# Fitting a nanobody to the helices of FadA

A tyrosine, with a broad ring for packing and a hydroxyl for hydrogen bonding, stood out among the leucines and lysines of this helical site on FadA, a Fusobacterium adhesion protein. The binder was a nanobody, numbered here sequentially along its chain. All structures and binding effects were computed, so however plausible they look, none was measured.

Target sequence: MKKVLVVLFATLLVSQVYASQDITAEFQDLDAQYQQLVNEENARFEEEKVNCQLAEQKIVQLNEAIATVKEKIANASIERENRYFKDDFDALTKKYKEYLGKLEQSLAVNEGIVSDFQKISAVRGNQN

Starting nanobody: DVQLVESGGGSVQAGGSLRLSCAASGRTGFLHTLAWFRQAPGKEREFVVAIDNLLDSTSYADSVKGRFTISVDNAKDTVYLQMNSLKPEDTAVYYCAADLKFPSDYELLAYWGLGTQVTVSS

Predicted complex (target, then binder):
């Protein structure tokens, strides 16, 4: 019984010393991980802010392009029956309509980028 | 006016890689079309790749598909051409081209760089 108690007490004491050293090293490692994560979070926010500004610029250009393509389609439709090259204009109009669809998809993507960033930005402002 | 400046050209052995850069500067607006062309000695200038910057869509010449990749950094107004598995027939002066206006036509791009030499040796 005395040998078993001494061994248990010695292992408990050694265990407490190792636990103390491990806790100190673990805390320092966790603090470093925490600071790195904060830095990465802030860097990602600034990156998304730039992406939002670029998306806003692209939205302006997309709206101008959409308006131009819609005008070409409308002009082709107004005089269709009087055109010498009606079939060629119809084929070109199909291509314009396909491109218009792609422009509208790109517009939705960029509007989503802006909307998503506005939500993130509002949350950060509310944390103060 | 837009100015386009290519860099990253040089000499490499066949099977090697190079990355070309094209920086846009001056009174730039939104670059609707960005493209790379090349011209070998005694040959006509040929299309390599273009990107429609409104759609984020790319078009590659058949001779470079799977080996070359275009990318754009809109924050820096810079377009890149990653060239892998280079062959001696890729030897040419590579030109960056762009257009600010819609609609864009690859044959009628408004702005051109002075080019960068790429030489691929056997």
């Amino acid at each position: 019984m005395k040998k078993v108690l001494v061994v248990l007490f010695a292992t408990l004491l050694v265990s407490q010393v190792y636990a103390s050293q491990d806790i100190t090293a673990e805390f320092q490692d966790l603090d470093a991980q925490y600071q790195q994560l904060v830095n990465e979070e802030n860097a990602r926010f600034e990156e998304e802010k730039v992406n939002c500004q670029l998306a806003e610029q692209k939205i302006v250009q997309l709206n101008e392009a959409i308006a131009t393509v819609k005008e070409k389609i409308a002009n082709a439709s107004i005089e269709r029956e009087n055109r010498y090259f009606k079939d060629d204009f119809d084929a070109l109009t199909k291509k314009y309509k396909e491109y218009l669809g792609k422009l509208e998809q790109s517009l939705a993507v960029n509007e989503g980028i802006v909307s998503d960033f506005q939500k993130i930005s509002a949350v950060r402002g509310n944390q103060n | 006016d837009v100015q386009l400046v290519e860099s990253g050209g040089g000499s490499v052995q066949a099977g090697g890689s190079l990355r070309l850069s094209c920086a846009a500067s001056g009174r730039t607006g939104f670059l609707h079309t960005l493209a790379w062309f090349r011209q070998a000695p005694g040959k006509e200038r040929e299309f390599v790749v273009a990107i429609d910057n409104l759609l984020d869509s790319t078009s590659y010449a058949d001779s470079v598909k799977g080996r070359f990749t275009i990318s754009v950094d809109n924050a820096k107004d810079t377009v890149y051409l990653q060239m892998n598995s280079l062959k001696p027939e890729d030897t040419a002066v590579y030109y960056c081209a762009a257009d600010l206006k819609f609609p864009s036509d690859y044959e009628l791009l408004a702005y051109w760089g002075l080019g960068t030499q790429v030489t691929v040796s056997s």

In the starting model, the nanobody's CDR2 lay against FadA Tyr99 and its neighbours, CDR1 met FadA Lys58 and Gln61, and CDR3 reached FadA Ala65 and Thr68. Each round mutated the best nanobody so far, called the parent.

## Round 1

With phenylalanine 102 to leucine and alanine 110 to aspartate, both in CDR3, predicted binding grew stronger. Leu102 kept the packing on FadA Ala65 and Thr68 but gave up Val69 and Tyr99, and the nanobody's Pro103 took over at the tyrosine. CDR1 lost its contact with FadA Lys58 and its hydrogen bond to Gln61, while position 110 had no steady contact either way. The contacts did not explain the gain or apportion it, and both mutations were carried forward.

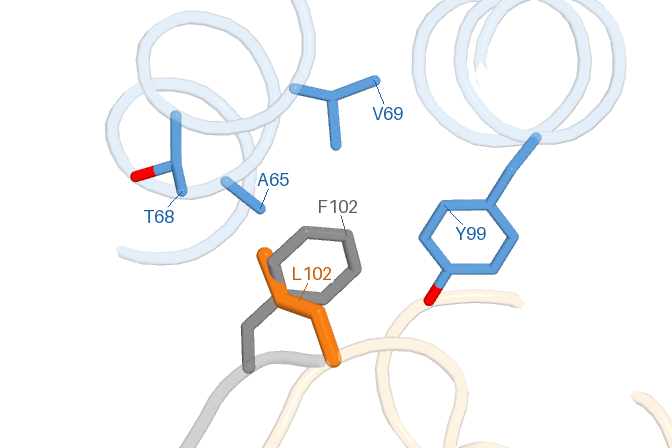
Phenylalanine 102 to leucine near FadA Ala65, Thr68, Val69 and Tyr99, with the old side chain gray, the new orange and target residues blue. Each close-up shows one of several predicted models, with close polar atoms joined by dashes; some don't hold up in repeat predictions, and the text doesn't count them.

## Round 2

On changing aspartate 52 to phenylalanine and leucine 54 to lysine in CDR2, predicted binding worsened sharply, and no reliable pose emerged. Asp52 had hydrogen-bonded to FadA Tyr99, which a phenylalanine side chain cannot do. Leu54 had nestled against FadA Gln61, Leu62 and Leu103, a largely nonpolar spot for a charge. Either change could have been responsible.

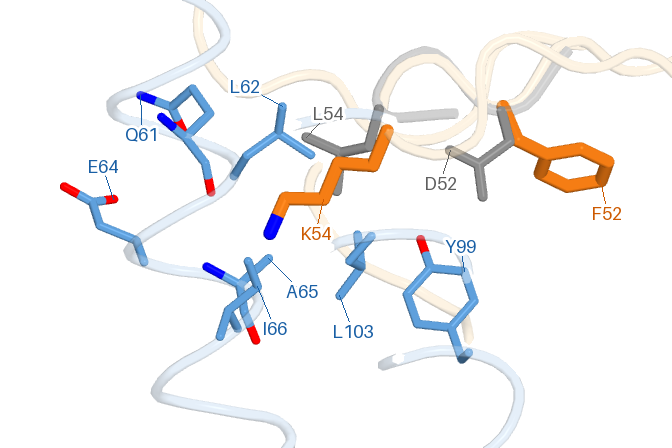
Aspartate 52 to phenylalanine and leucine 54 to lysine, overlaid on the parent's pose near FadA Gln61, Leu62, Tyr99 and Leu103.

## Round 3

The effect of leucine 54 to aspartate with leucine 102 to tyrosine was a large drop in modelled engagement. The variant could not be placed with confidence. Burying a carboxylate against the target's leucines probably cost too much, though the bulkier ring beside FadA Ala65 and Thr68 may have contributed.

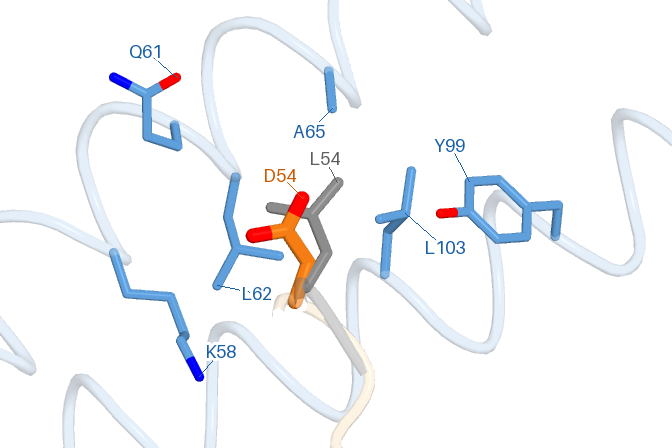
Leucine 54 to aspartate, overlaid on the parent's pose near FadA Gln61, Leu62 and Leu103.

## Round 4

The variant with proline 103 to serine and aspartate 110 back to alanine trailed the parent badly in predicted binding. Its pose was uncertain. Only the proline had made a steady contact, on FadA Tyr99, so a small polar replacement there was the likelier cause, although it was not tested alone.

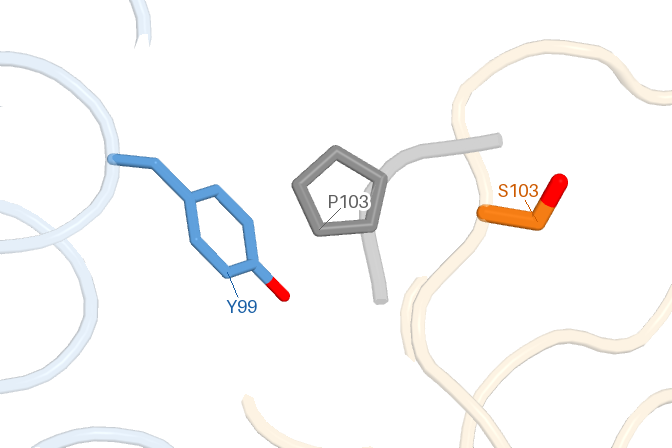
Proline 103 to serine, overlaid on the parent's pose beside FadA Tyr99.

## Round 5

With proline 103 to alanine by itself, the complex was predicted to be much looser. Ala103 no longer reached the target, and the nanobody's Leu102 traded FadA Thr68 for Tyr99. A methyl group was apparently too little to cover the tyrosine ring.

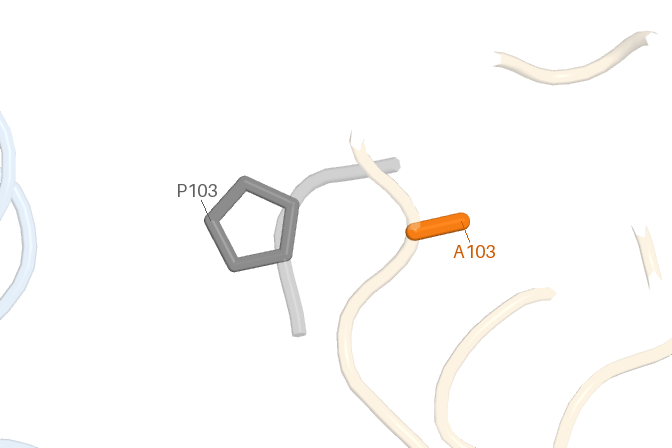
Proline 103 to alanine, with no target residue close enough to be drawn.

## Round 6

Phenylalanine 30 to proline with leucine 102 to isoleucine left the predicted advantage with the parent. In CDR1, Pro30 still touched FadA Gln61, while Ile102 kept FadA Ala65 and exchanged Thr68 for Tyr99. The nanobody's Leu54 lost its packing on FadA Leu62 and its backbone hydrogen bond to Ser106, and framework Asn74 left the target's Leu54. The pair seemed to have unsettled the interface well beyond the mutated positions.

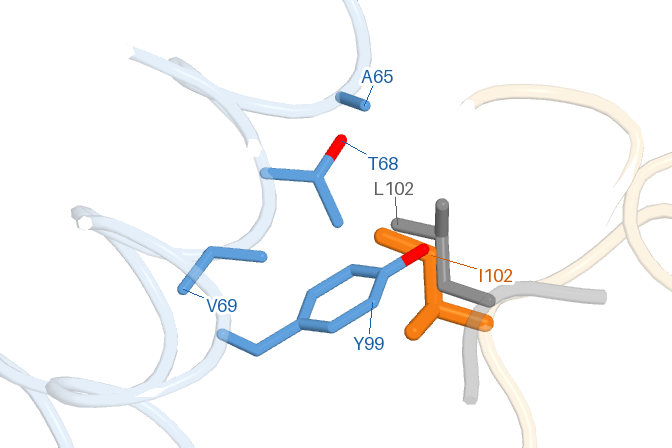
Leucine 102 to isoleucine near FadA Ala65, Thr68, Val69 and Tyr99.

## Round 7

For phenylalanine 30 to tyrosine with leucine 54 to aspartate, the computed strength of binding fell steeply. No dependable pose was found. The first mutation merely added a hydroxyl to the ring beside FadA Gln61, so suspicion again fell on the charge facing FadA Leu62 and Leu103.

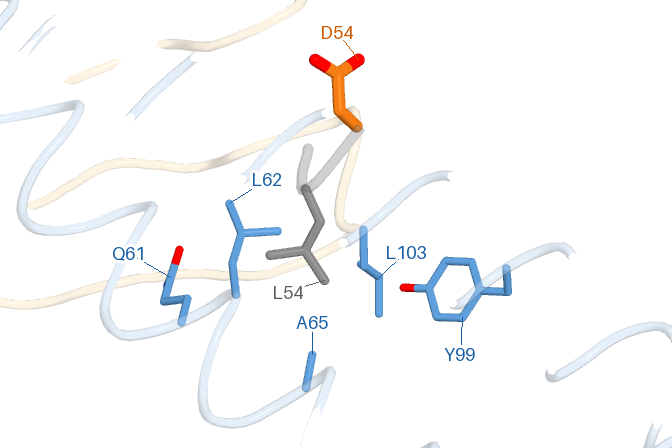
Leucine 54 to aspartate near FadA Gln61, Leu62, Tyr99 and Leu103.

## Round 8

Predicted binding worsened with phenylalanine 30 to arginine. The ring had rested on FadA Gln61, whereas the arginine found no lasting partner, perhaps repelled by nearby FadA Lys58. The nanobody's Asn74 also lost its contact. New CDR3 packing, Leu102 on FadA Tyr99 and Pro103 on FadA Tyr96, did not compensate.

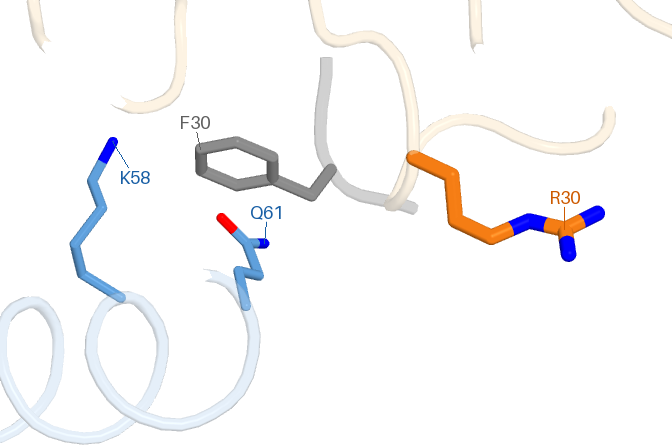
Phenylalanine 30 to arginine near FadA Lys58 and Gln61.

## Round 9

Phenylalanine 30 to leucine with proline 103 to valine greatly reduced modelled engagement. Leu30 packed on FadA Gln57 and Lys58 and made a backbone hydrogen bond to Gln61, but Val103 lost touch with the target. The nanobody's His32 and Leu102 turned to FadA Tyr99, the latter leaving Ala65 and Thr68, and its Leu54 came off FadA Leu103. Valine may have been too short, though the two mutations could not be separated.

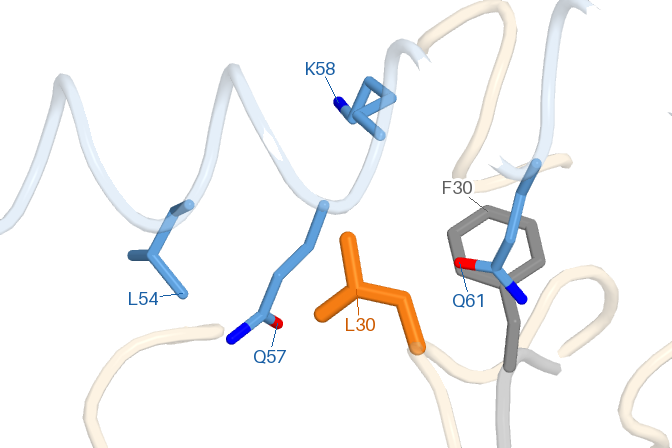
Phenylalanine 30 to leucine near FadA Leu54, Gln57, Lys58 and Gln61.

## Round 10

With proline 103 to leucine, predicted binding surpassed the parent's. The leucine kept FadA Tyr99 and added Tyr96, although the nanobody's Asn74 contact lapsed. Its longer nonpolar side chain presumably spanned a gap that alanine and valine could not. This became the parent.

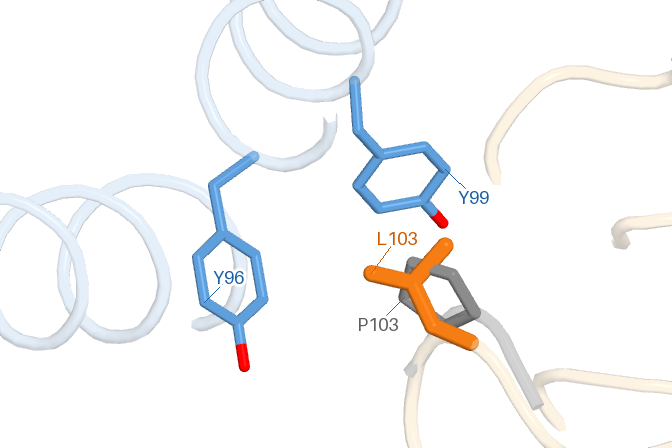
Proline 103 to leucine beside FadA Tyr96 and Tyr99.

## Round 11

With leucine 55 to valine in CDR2 and leucine 100 to lysine in CDR3, the complex was predicted to be tighter. Val55 packed on FadA Tyr99, Lys102 and Leu103 just as leucine had, and position 100 stayed off the target. The nanobody's Phe30 regained FadA Lys58, and Asn74 returned to the target's Leu54. The smaller valine may have let the nanobody seat better, but the credit belonged to the pair, and both were kept.

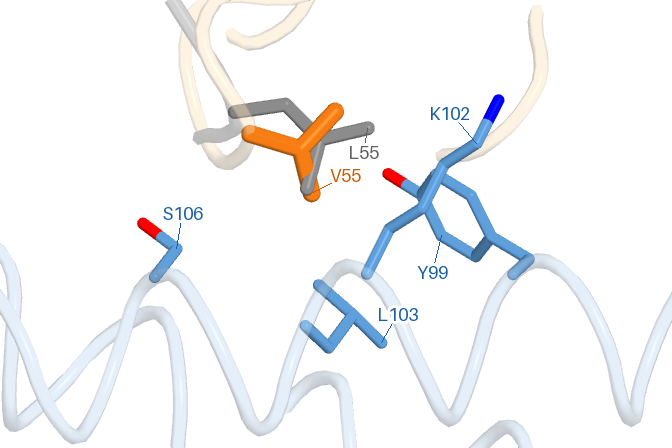
Leucine 55 to valine near FadA Tyr99, Lys102, Leu103 and Ser106.

## Round 12

Leucine 103 to phenylalanine roughly tied with the parent in predicted binding. The ring held FadA Tyr96 and Tyr99 and also reached Val69 and Lys72, while the nanobody's Asn74 lost its contact. Once both tyrosines were covered, extra bulk seemed to add little, and leucine stayed.

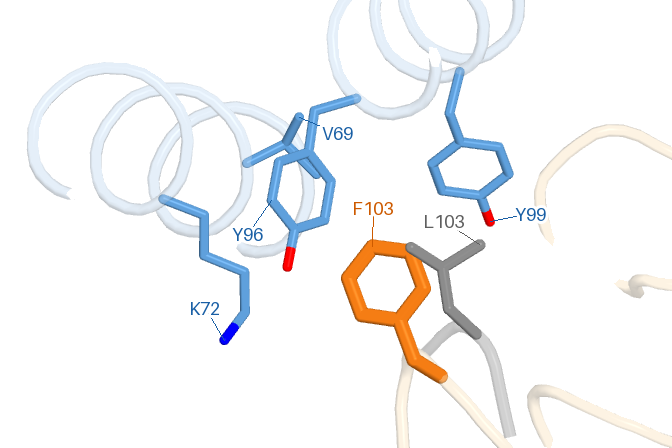
Leucine 103 to phenylalanine among FadA Val69, Lys72, Tyr96 and Tyr99.

## Round 13

For aspartate 52 to glutamate with leucine 54 to isoleucine, predicted binding weakened drastically. Ile54 preserved all the leucine's contacts, but Glu52 lost both the hydrogen bond and the packing that aspartate by now made with FadA Tyr99. That suggested the acid's length mattered, although a poorer fit of isoleucine could not be excluded.

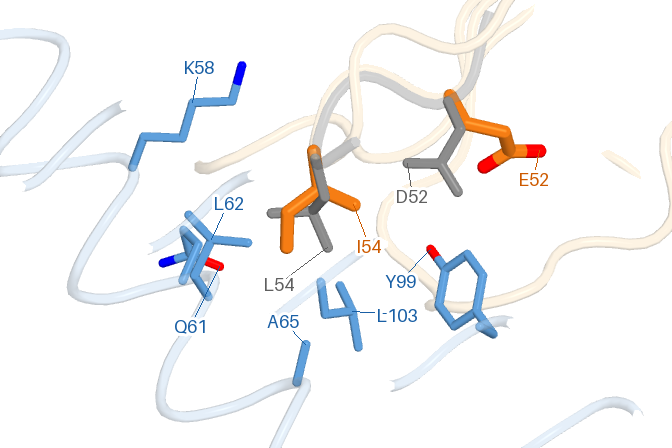
Aspartate 52 to glutamate and leucine 54 to isoleucine near FadA Gln61, Leu62, Tyr99 and Leu103.

## Round 14

On changing aspartate 56 to arginine and leucine 102 to phenylalanine, computed binding deteriorated severely, leaving no credible pose. Asp56 in CDR2 had formed a salt bridge with FadA Lys58, and arginine would set like charges together. Since the starting nanobody had docked with Phe102, the charge reversal was the stronger suspect.

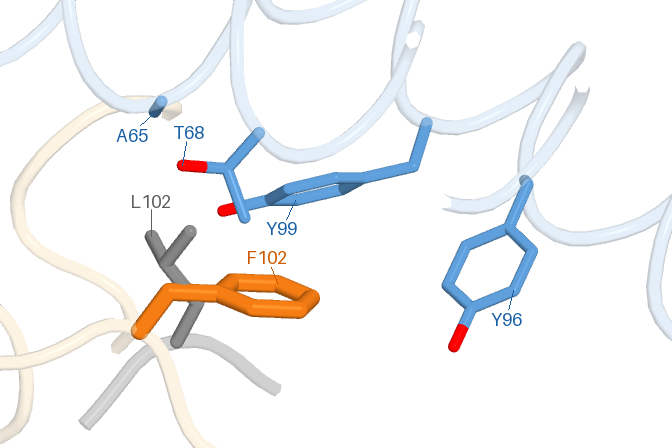
Leucine 102 to phenylalanine near FadA Ala65, Thr68, Tyr96 and Tyr99.

## Round 15

Leucine 102 to isoleucine, now alone, left modelled engagement comparable to the parent's. Both isomers packed on FadA Ala65 and Thr68, and leucine was retained. This pointed to Pro30 as the trouble in round 6, although the parent had changed since.

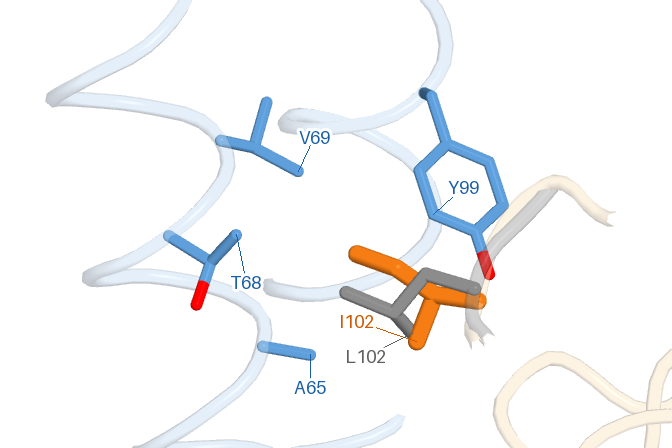
Leucine 102 to isoleucine beside FadA Ala65, Thr68, Val69 and Tyr99.

## Round 16

With histidine 32 to glutamine in CDR1, predicted binding resembled the parent's. The histidine's hydrogen bond to FadA Gln61 had reappeared in this parent, and glutamine, a polar group of similar reach, made it too. Histidine stayed.

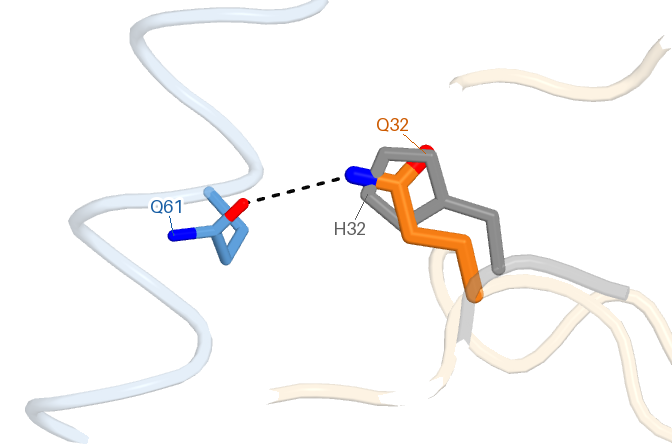
Histidine 32 to glutamine beside FadA Gln61.

## Round 17

With leucine 54 to lysine alone, the complex was predicted to be far looser, and its pose could not be settled. The leucine had packed on FadA Gln61, Leu62 and Leu103, with its backbone bonded to Ser106. Together with the aspartate variants, this implied that the spot resisted charge of either sign.

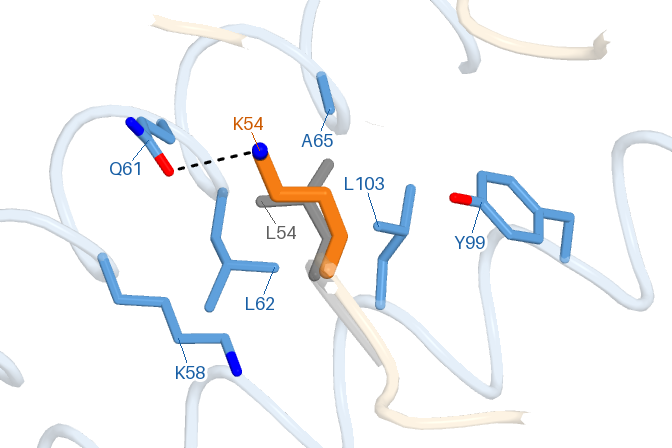
Leucine 54 to lysine near FadA Lys58, Gln61, Leu62 and Leu103.

## Round 18

Phenylalanine 30 to leucine with aspartate 52 to glycine gave the parent a wide predicted advantage. No convincing pose remained. Glycine removed the side chain that bonded to FadA Tyr99, and leucine replaced the ring lying on FadA Lys58 and Gln61. Both losses may have counted.

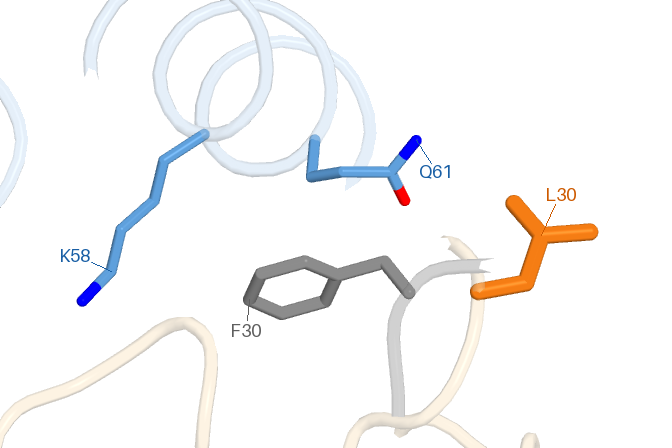
Phenylalanine 30 to leucine, overlaid on the parent's pose near FadA Lys58 and Gln61.

## What this site asks of a binder

The best design came from round 11 and carried Val55, Lys100, Leu102, Leu103 and Asp110. It was predicted to bind far better than the starting nanobody, with moderate confidence in the modelled interface.

Final nanobody: DVQLVESGGGSVQAGGSLRLSCAASGRTGFLHTLAWFRQAPGKEREFVVAIDNLVDSTSYADSVKGRFTISVDNAKDTVYLQMNSLKPEDTAVYYCAADKKLLSDYELLDYWGLGTQVTVSS

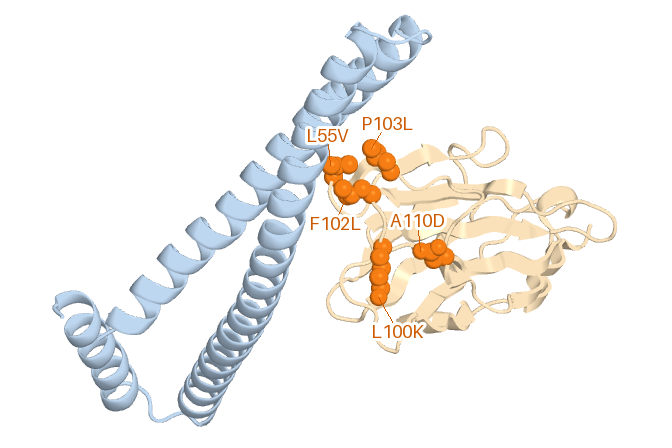
The final complex, with FadA pale blue, the nanobody pale orange and side chains differing from the start as orange spheres.

The predictions favored a nonpolar core built around FadA Tyr99. On the nanobody, that meant leucine at 54 against FadA Leu62 and Leu103, valine beside it at 55, leucine or isoleucine at 102 over FadA Ala65 and Thr68, and leucine or phenylalanine at 103 across FadA Tyr96 and Tyr99.

Around that core, they favored phenylalanine at 30, histidine or glutamine at 32 for FadA Gln61, and aspartates at 52 and 56 for FadA Tyr99 and Lys58 respectively, though neither aspartate was mutated alone. They argued against a charge at 54, arginine at 30, a short side chain at 103 and, less certainly, a positive residue at 56.